Designing a Nanobody Against a Bacterial Antibiotic Biosynthesis Monooxygenase

A phenylalanine on one helix of this bacterial antibiotic biosynthesis monooxygenase lies within reach of all three binding loops of our starting nanobody. Around it are further aromatic rings, several prolines and a scattering of charges. Nothing here has been assayed: every structure and every effect on binding is a model's prediction.

The target sequence is: MYLVTGSFLFKQDDLERAKSIMQKIVEVGRTEAGIVRYTFYPDPVDPLRYFLFEEWETKETHDDHFNSDFMQATVPGLFECFAEPPEVNYYDATVVGTL

The starting nanobody is: QVQLVESGGGLVQAGGSLRLSCAVSGRTRNIYAMGWFRQAPGKEREFVATIDWYWGKTLYADSVKGRFTISRDTAKNMVFLQMNSLKIEDTALYYCAVLRMSPGQNEEDLNSYAYWGQGTQVTVSS

Here is the predicted structure of the unmutated complex.
Amino acid sequence: MYLVTGSFLFKQDDLERAKSIMQKIVEVGRTEAGIVRYTFYPDPVDPLRYFLFEEWETKETHDDHFNSDFMQATVPGLFECFAEPPEVNYYDATVVGTL
Amino acid sequence: QVQLVESGGGLVQAGGSLRLSCAVSGRTRNIYAMGWFRQAPGKEREFVATIDWYWGKTLYADSVKGRFTISRDTAKNMVFLQMNSLKIEDTALYYCAVLRMSPGQNEEDLNSYAYWGQGTQVTVSS
């Protein structure tokens, strides 16, 4: 499975616009081929910090999403809302246990 | 698509200074970062400096740290490299490059950069 994690810090003045953009991204991403999970989570302590978790069947299904016309048009607007560079990591992963 | 034009290269004595410029045109909203790379004759192209397009965070090769400063003007779509205390070893063809928003990119890795300028020659003499 292909996993994506992100840690984002938003500017206070842009938080409501960022939430609207994140909602649109999730709504589109959850309909796409190869999607398993796509969610932004607010930090319970810092309301300006969000964590992104994505799970895709393959790297190619993720890359098709990220390179889509929708994402290429939408992601710059989200980047404008960040107070600092986003931290994004990509994993080729296997479930090794379940609780 | 993005087009890049470097300028400001030339001949300078060791210890001197030069300022390189890079004019950027086209789809600039999808730029993640801008970088300067250099290639001396018979050597591989190497990382010099990078700057994040939206946040202005900089990263430098150890060999130029404290001597070179990268900056940008997003309103004018320009990137600059101020080179001070130049050494003979800094002689190279200097390239401006664009790092687009893309999965798995690395700001120091020349293979991550999608668009390149033609280069501008910097020659440092003794």

Residues are numbered sequentially along each chain, without an antibody numbering scheme. The phenylalanine is the target's Phe79, met by the binder's Tyr32 in CDR1, Tyr54 and Trp55 in CDR2, and Met101 in CDR3. Each candidate is made from the best design so far, the baseline, and compared with it.

Where does S102D/P103Q/G104T stand against the baseline in predicted binding? Far behind. In CDR3, Pro103 rests against the target's His62, Phe66 and Tyr90, while Ser102 and Gly104 only graze the surface. The candidate has no reliable pose. Trading a rigid, nonpolar ring for flexible glutamine may spoil the fit to this aromatic patch, but any of the mutations could be responsible.

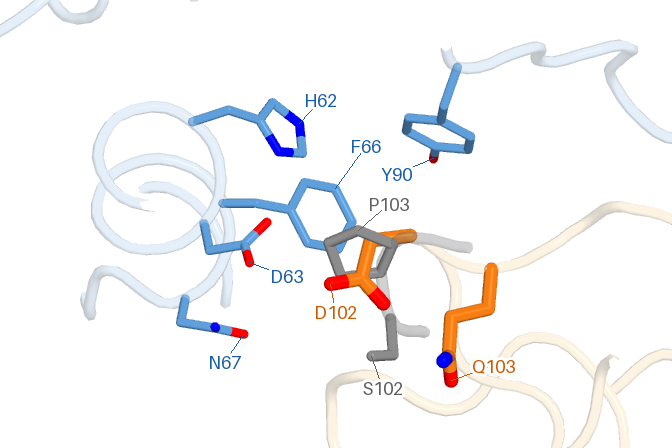
P103Q and S102D near the target's His62, Phe66 and Tyr90, with old side chains in gray, new ones in orange and target residues in blue. These views use one predicted model apiece and draw its polar contacts as dashes; the text goes by what most predictions agree on, which may be fewer bonds.

Would G104R be a predicted gain or loss? A large gain. Where glycine only brushed the target's Tyr90, arginine lies along Tyr90 and Lys59, hydrogen bonds to Tyr2 and forms a salt bridge with Asp63. These contacts apparently outweigh the nearby positive charge of Lys59. Elsewhere, the binder's Met101 picks up the target's Val75, and its Asn30 loses a hydrogen bond to the backbone of the target's Gln72. G104R enters the baseline.

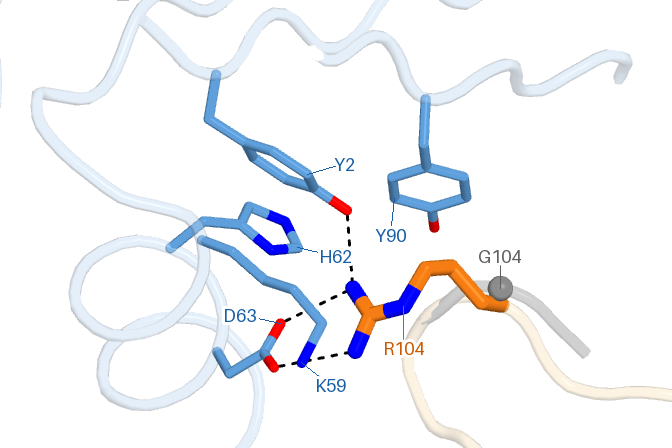
G104R among the target's Tyr2, Lys59, Asp63 and Tyr90.

With M101F/S102G/R104Y, would predicted binding stay the same? No, it would decrease. In CDR3, Phe101 keeps methionine's contacts with the target's Val75, Pro76 and Phe79 but misses Phe66, and Gly102 hardly touches anything. Tyr104 hydrogen bonds to the target's Tyr2 and Asp63, yet a neutral ring cannot form a salt bridge. The binder's Trp55 also loses its hydrogen bond to the backbone of the target's Phe82, so there are several possible causes.

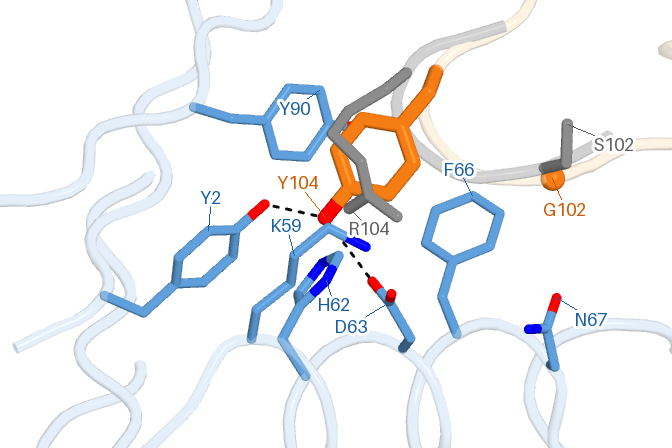
R104Y and S102G with the target's Tyr2, Asp63, Phe66 and Tyr90.

Is Y54A/W55E/S102Y predicted to help or harm the complex? To harm it greatly, leaving no dependable pose. The binder's Tyr54 covers the target's Phe79 and Glu80, and Trp55 spreads from Phe79 across the loop bearing Phe82, Glu84, Pro85 and Pro86. Removing both rings and placing an acid near Glu84 probably undoes this packing, though the bulky tyrosine at binder position 102 may contribute.

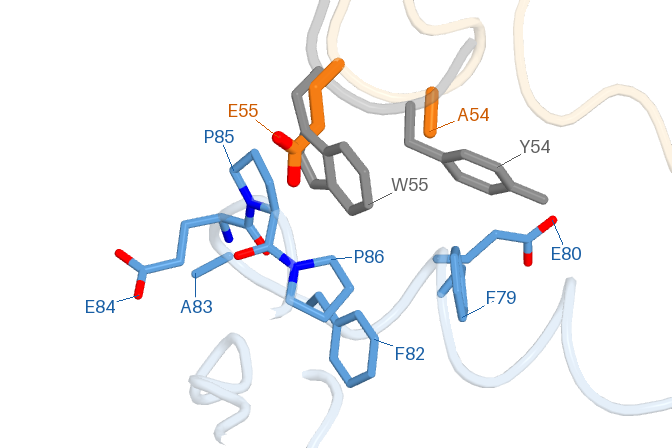
W55E and Y54A, laid onto the baseline's pose, by the target's Phe79, Phe82, Glu84 and Pro85.

How does Y54V/S102E/R104F compare with the baseline? It is predicted to trail badly, and the model cannot settle on a placement. Valine has less reach toward the target's Phe79 than tyrosine, glutamate adds charge beside its Phe66, and phenylalanine can make none of arginine's polar bonds to its Tyr2 and Asp63. Each is a plausible cost.

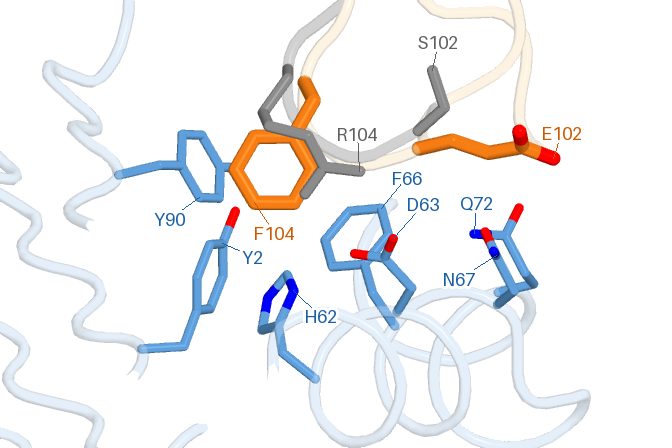
R104F and S102E, laid onto the baseline's pose, near the target's Tyr2, Asp63, Phe66 and Tyr90.

Should we expect a gain or a loss from R29T/S102I? A large loss, with no trustworthy pose. Arg29 in CDR1 began with a salt bridge to the target's Glu80, but in this baseline it only skims Ala73 and Pro76. The binder's Ser102 is similarly peripheral, so lost contacts explain little. Branched isoleucine might disturb the shape of CDR3.

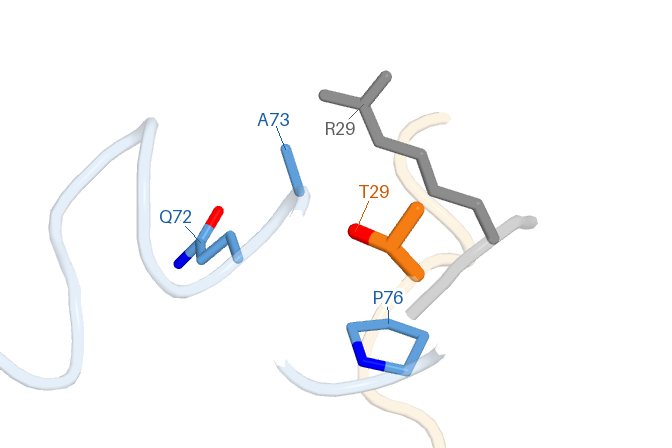
R29T beside the target's Gln72, Ala73 and Pro76.

If N30D/R100T/R104L were the only difference, would computed binding hold steady? No, it would fall sharply, and no convincing pose emerges. The binder's Asn30 now hydrogen bonds to the target's Gln72, which Arg100 merely grazes. Aspartate alters that pairing, while leucine at 104 cannot bond to the target's Tyr2 or Asp63. The missing salt bridge is a likely contributor.

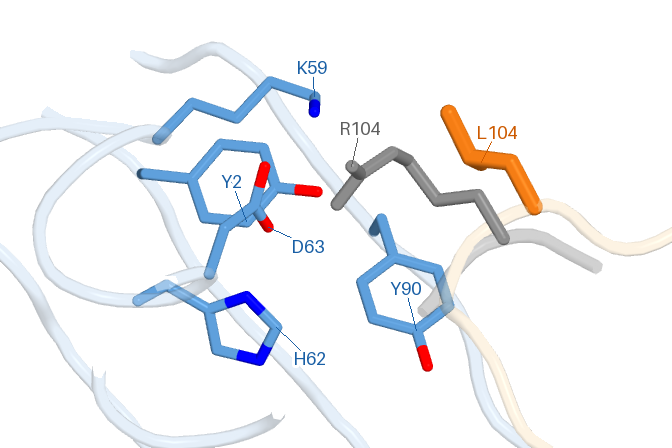
R104L with the target's Tyr2, Lys59, Asp63 and Tyr90.

Is M101F alone helpful or harmful? In this baseline it is predicted to be very harmful, and the pose becomes uncertain. The binder's Met101 nestles among the target's Phe66, Val75, Pro76 and Phe79, with its backbone hydrogen bonded to Gln72. Phenylalanine is also hydrophobic, but its rigid ring may fit these surroundings less readily than flexible methionine.

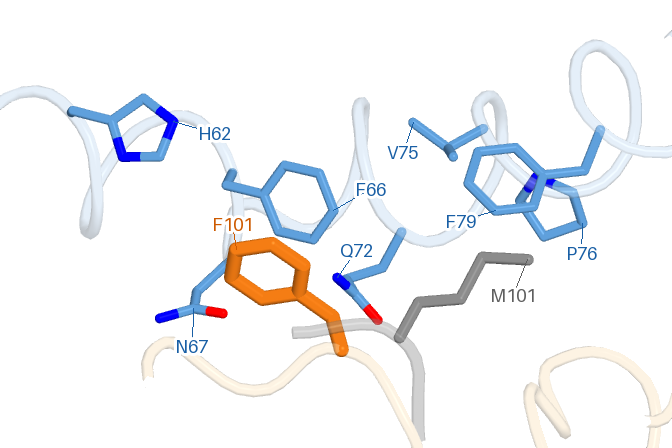
M101F, laid onto the baseline's pose, among the target's Phe66, Val75, Pro76 and Phe79.

Where does the model place R29E/R100V? Ahead of the baseline. Glu29 in CDR1 just brushes the target's Pro76, much as arginine did, and Val100 in CDR3 gives up a faint contact with the target's Gln72. No new bond explains the improvement. Lower positive charge or a better-supported loop might be involved, and both mutations are carried forward.

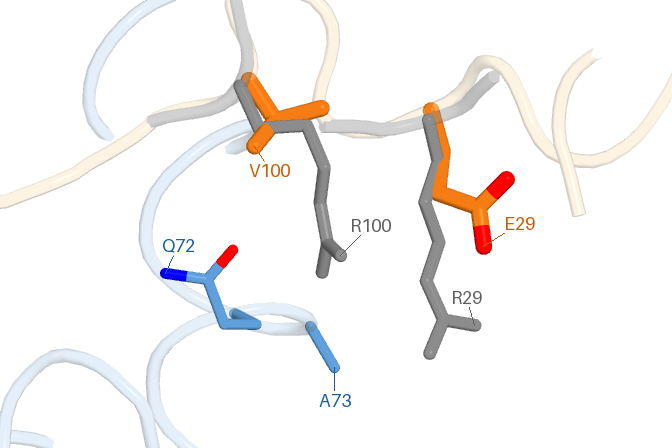
R29E and R100V near the target's Gln72 and Ala73.

Would Y54A/M101Q/R104Y count as a gain or a loss in the prediction? A heavy loss, without a credible pose. Alanine removes a CDR2 ring from the target's Phe79, glutamine puts a polar amide into the hydrophobic patch around its Val75, and tyrosine forfeits the charge that pairs with its Asp63. Their separate costs cannot be told apart.

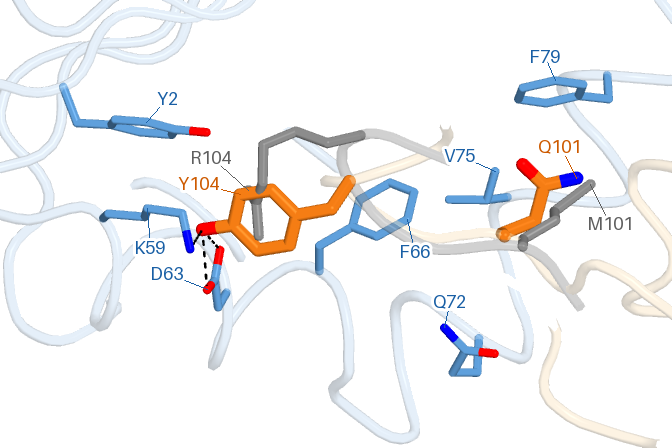
M101Q and R104Y with the target's Tyr2, Asp63, Phe66, Val75 and Phe79.

Would E29M/S102T leave predicted binding unchanged? No, it would weaken. The binder's Met29 makes no lasting contact, and Thr102 grazes the target's Phe66 just as serine did. The binder's Asn30 even gains contact with the target's Pro76 and a hydrogen bond to the Gln72 backbone. The contacts do not account for this decline.

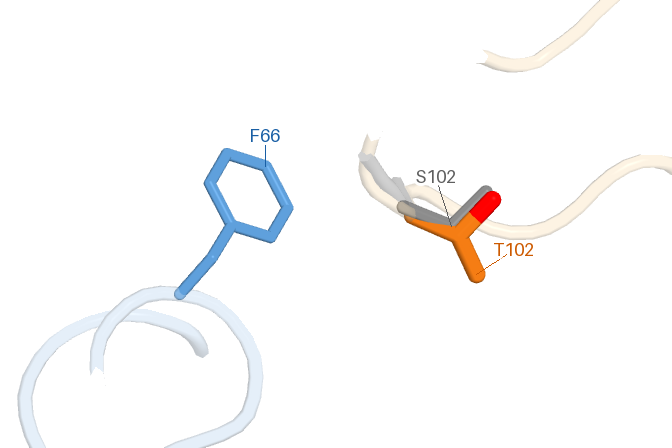
S102T next to the target's Phe66.

Does the model find Y32F/R104Y helpful or harmful? Harmful. Phe32 in CDR1 still leans on the target's Phe79. Tyr104 hydrogen bonds to the target's Tyr2, His62 and Asp63, but the salt bridge is gone, as is the backbone bond from the binder's Met101 to the target's Gln72. Neutral hydrogen bonds may be a poor substitute for a charge pair, although the hydroxyl lost from the binder's Tyr32 could also matter.

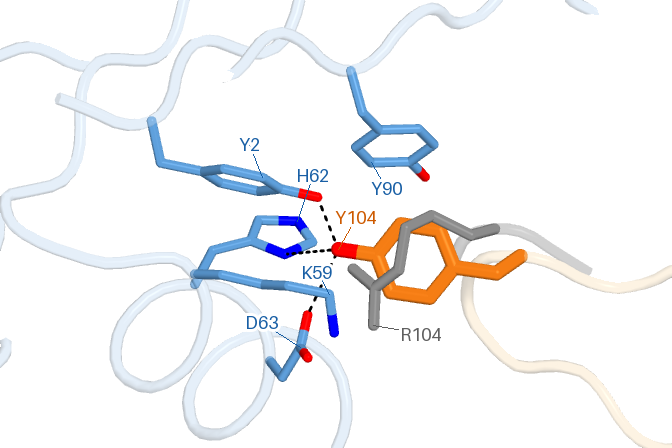
R104Y among the target's Tyr2, His62, Asp63 and Tyr90.

Where would Y54W/W55I rank in predicted binding? Far below the baseline, with no clear placement. In CDR2, the first mutation enlarges the ring against the target's Phe79 and Glu80, and the second removes the broad face covering its Phe82 and Pro85. Both new residues are hydrophobic, which suggests that shape matters here too.

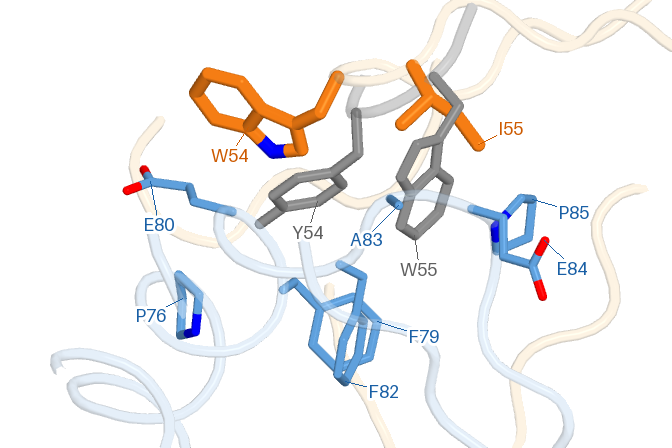
W55I and Y54W, laid onto the baseline's pose, near the target's Phe79, Glu80, Phe82 and Pro85.

Is W55F/M101F/Q105I a computed gain or loss? A gain. The binder's Phe55 keeps the target's Phe82, Glu84, Pro85 and Pro86, giving up Phe79 and the backbone hydrogen bond, while the neighbouring Tyr54 lets go of the target's Glu80. Phe101 retains all of methionine's contacts, and binder position 105 stays clear of the target. Since M101F alone fared badly in an earlier baseline, its effect seems to depend on context. No single mutation can be credited, and all three join the baseline.

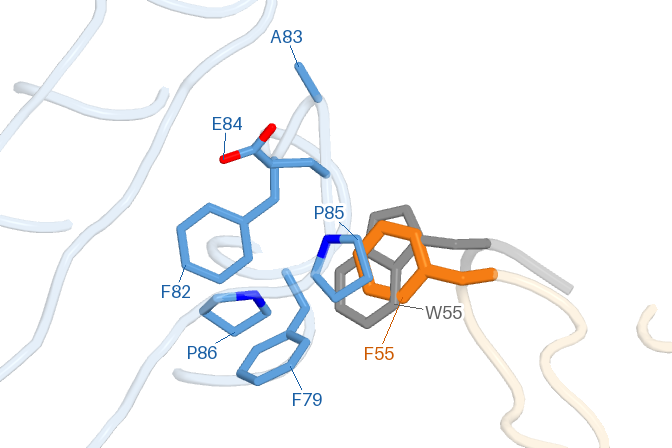
W55F against the target's Phe82, Glu84, Pro85 and Pro86.

If F55D were the only change, would modelled binding remain the same? No, it would drop steeply, leaving no reliable pose. Aspartate in CDR2 is too small to cover the target's Phe82, Pro85 and Pro86, and it brings a negative charge toward Glu84. This single mutation supports the idea that the loop needs a nonpolar face against it.

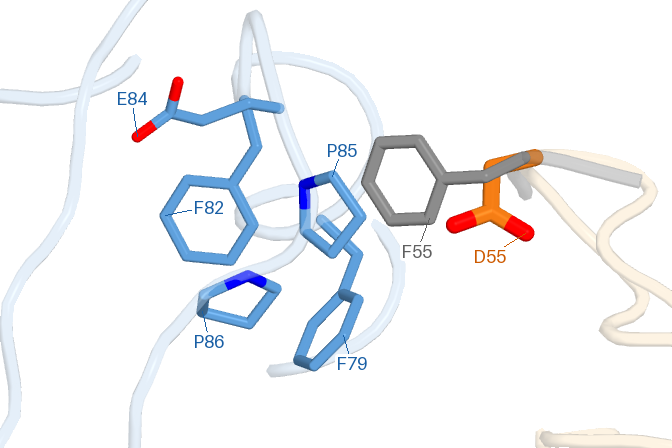
F55D, laid onto the baseline's pose, by the target's Phe82, Glu84, Pro85 and Pro86.

Is Y32R/P103V expected to help or hurt? To hurt considerably. The binder's Arg32 still reaches the target's Phe79, but Val103 touches Asp63 and Phe66 and loses proline's hold on His62 and Tyr90. The binder's Asn30 also loses its hydrogen bond to the target's Gln72. New CDR2 contacts with the target's Phe79 and Glu80 do not compensate, perhaps because the shape of CDR3 depends on proline.

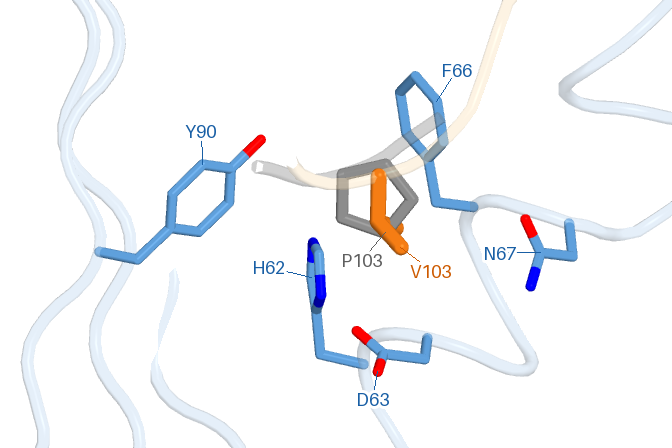
P103V near the target's His62, Asp63, Phe66 and Tyr90.

How does F55Y stand relative to the baseline? Far behind in the prediction, with no settled pose. Only a hydroxyl is added to the ring lying on the target's Phe82, Glu84, Pro85 and Pro86. Earlier baselines accommodate the larger tryptophan, so size alone is an unlikely reason. The hydroxyl may point somewhere unfavorable, but no contacts are available to confirm it.

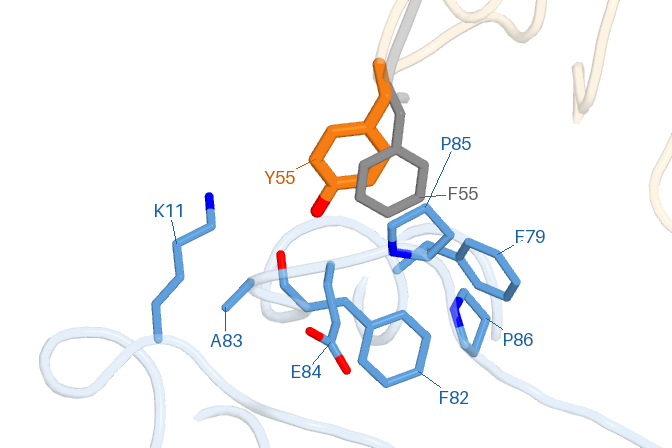
F55Y, laid onto the baseline's pose, with the target's Phe82, Glu84, Pro85 and Pro86.

Would E29Y/P103N bring a predicted gain or loss? A large loss. Tyr29 in CDR1 gains contact with the target's Gln72 and Ala73. Asn103 keeps the target's His62 and hydrogen bonds to Asp63, but leaves Phe66 and Tyr90. Next door, the binder's Arg104 slips away from the target's Tyr2 and Lys59, hinting that proline helps to position it.

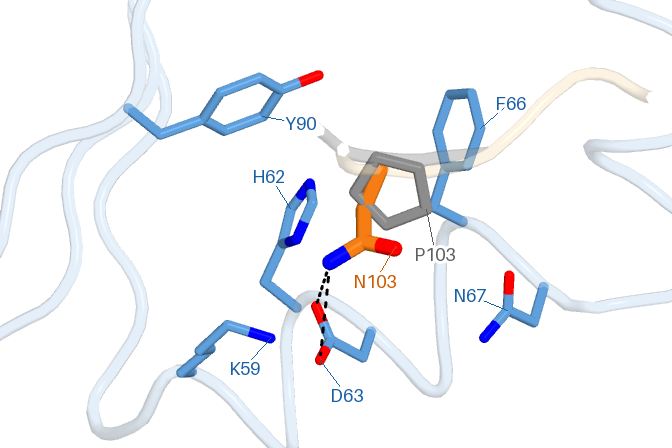
P103N with the target's His62, Asp63, Phe66 and Tyr90.

The best design overall carries R29E/W55F/R100V/M101F/G104R/Q105I. It is predicted to bind far better than the start, with a confidently modelled interface.

Its sequence is: QVQLVESGGGLVQAGGSLRLSCAVSGRTENIYAMGWFRQAPGKEREFVATIDWYFGKTLYADSVKGRFTISRDTAKNMVFLQMNSLKIEDTALYYCAVLVFSPRINEEDLNSYAYWGQGTQVTVSS

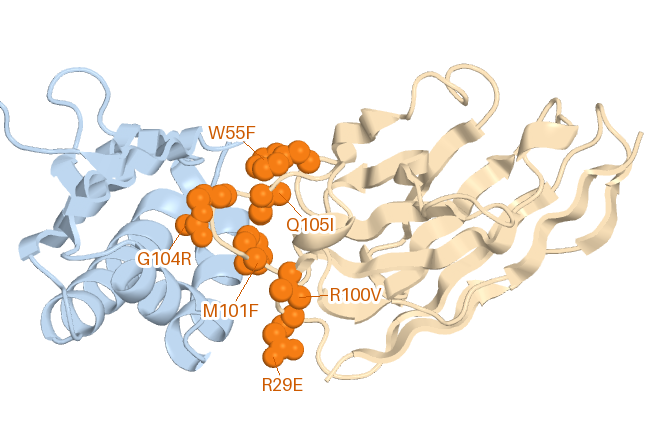
The final complex, with the target in pale blue, the binder in pale orange and side chains that differ from the start as orange spheres.

What, then, does this target want? The predictions favor hydrophobic cover around its Phe79, supplied by the binder's Tyr32, Tyr54 and residue 101, where methionine or, in a suitable context, phenylalanine also reaches the target's Phe66, Val75 and Pro76. The target's loop from Phe82 to Pro86 is best met by phenylalanine or tryptophan at binder position 55. The binder's Pro103 fits against the target's His62, Phe66 and Tyr90, and its Asn30 hydrogen bonds to the target's Gln72. The clearest single gain is arginine at binder position 104, which pairs with the target's Asp63 and Tyr2.

The predictions argue against acids or tyrosine at binder position 55. Candidates that replace Tyr54, Ser102, Pro103 or Arg104 also all fall behind, though each carries other mutations, so those warnings are less certain. Extra contacts are no guarantee: the model tends to favor designs that keep the nonpolar packing and the salt bridge together.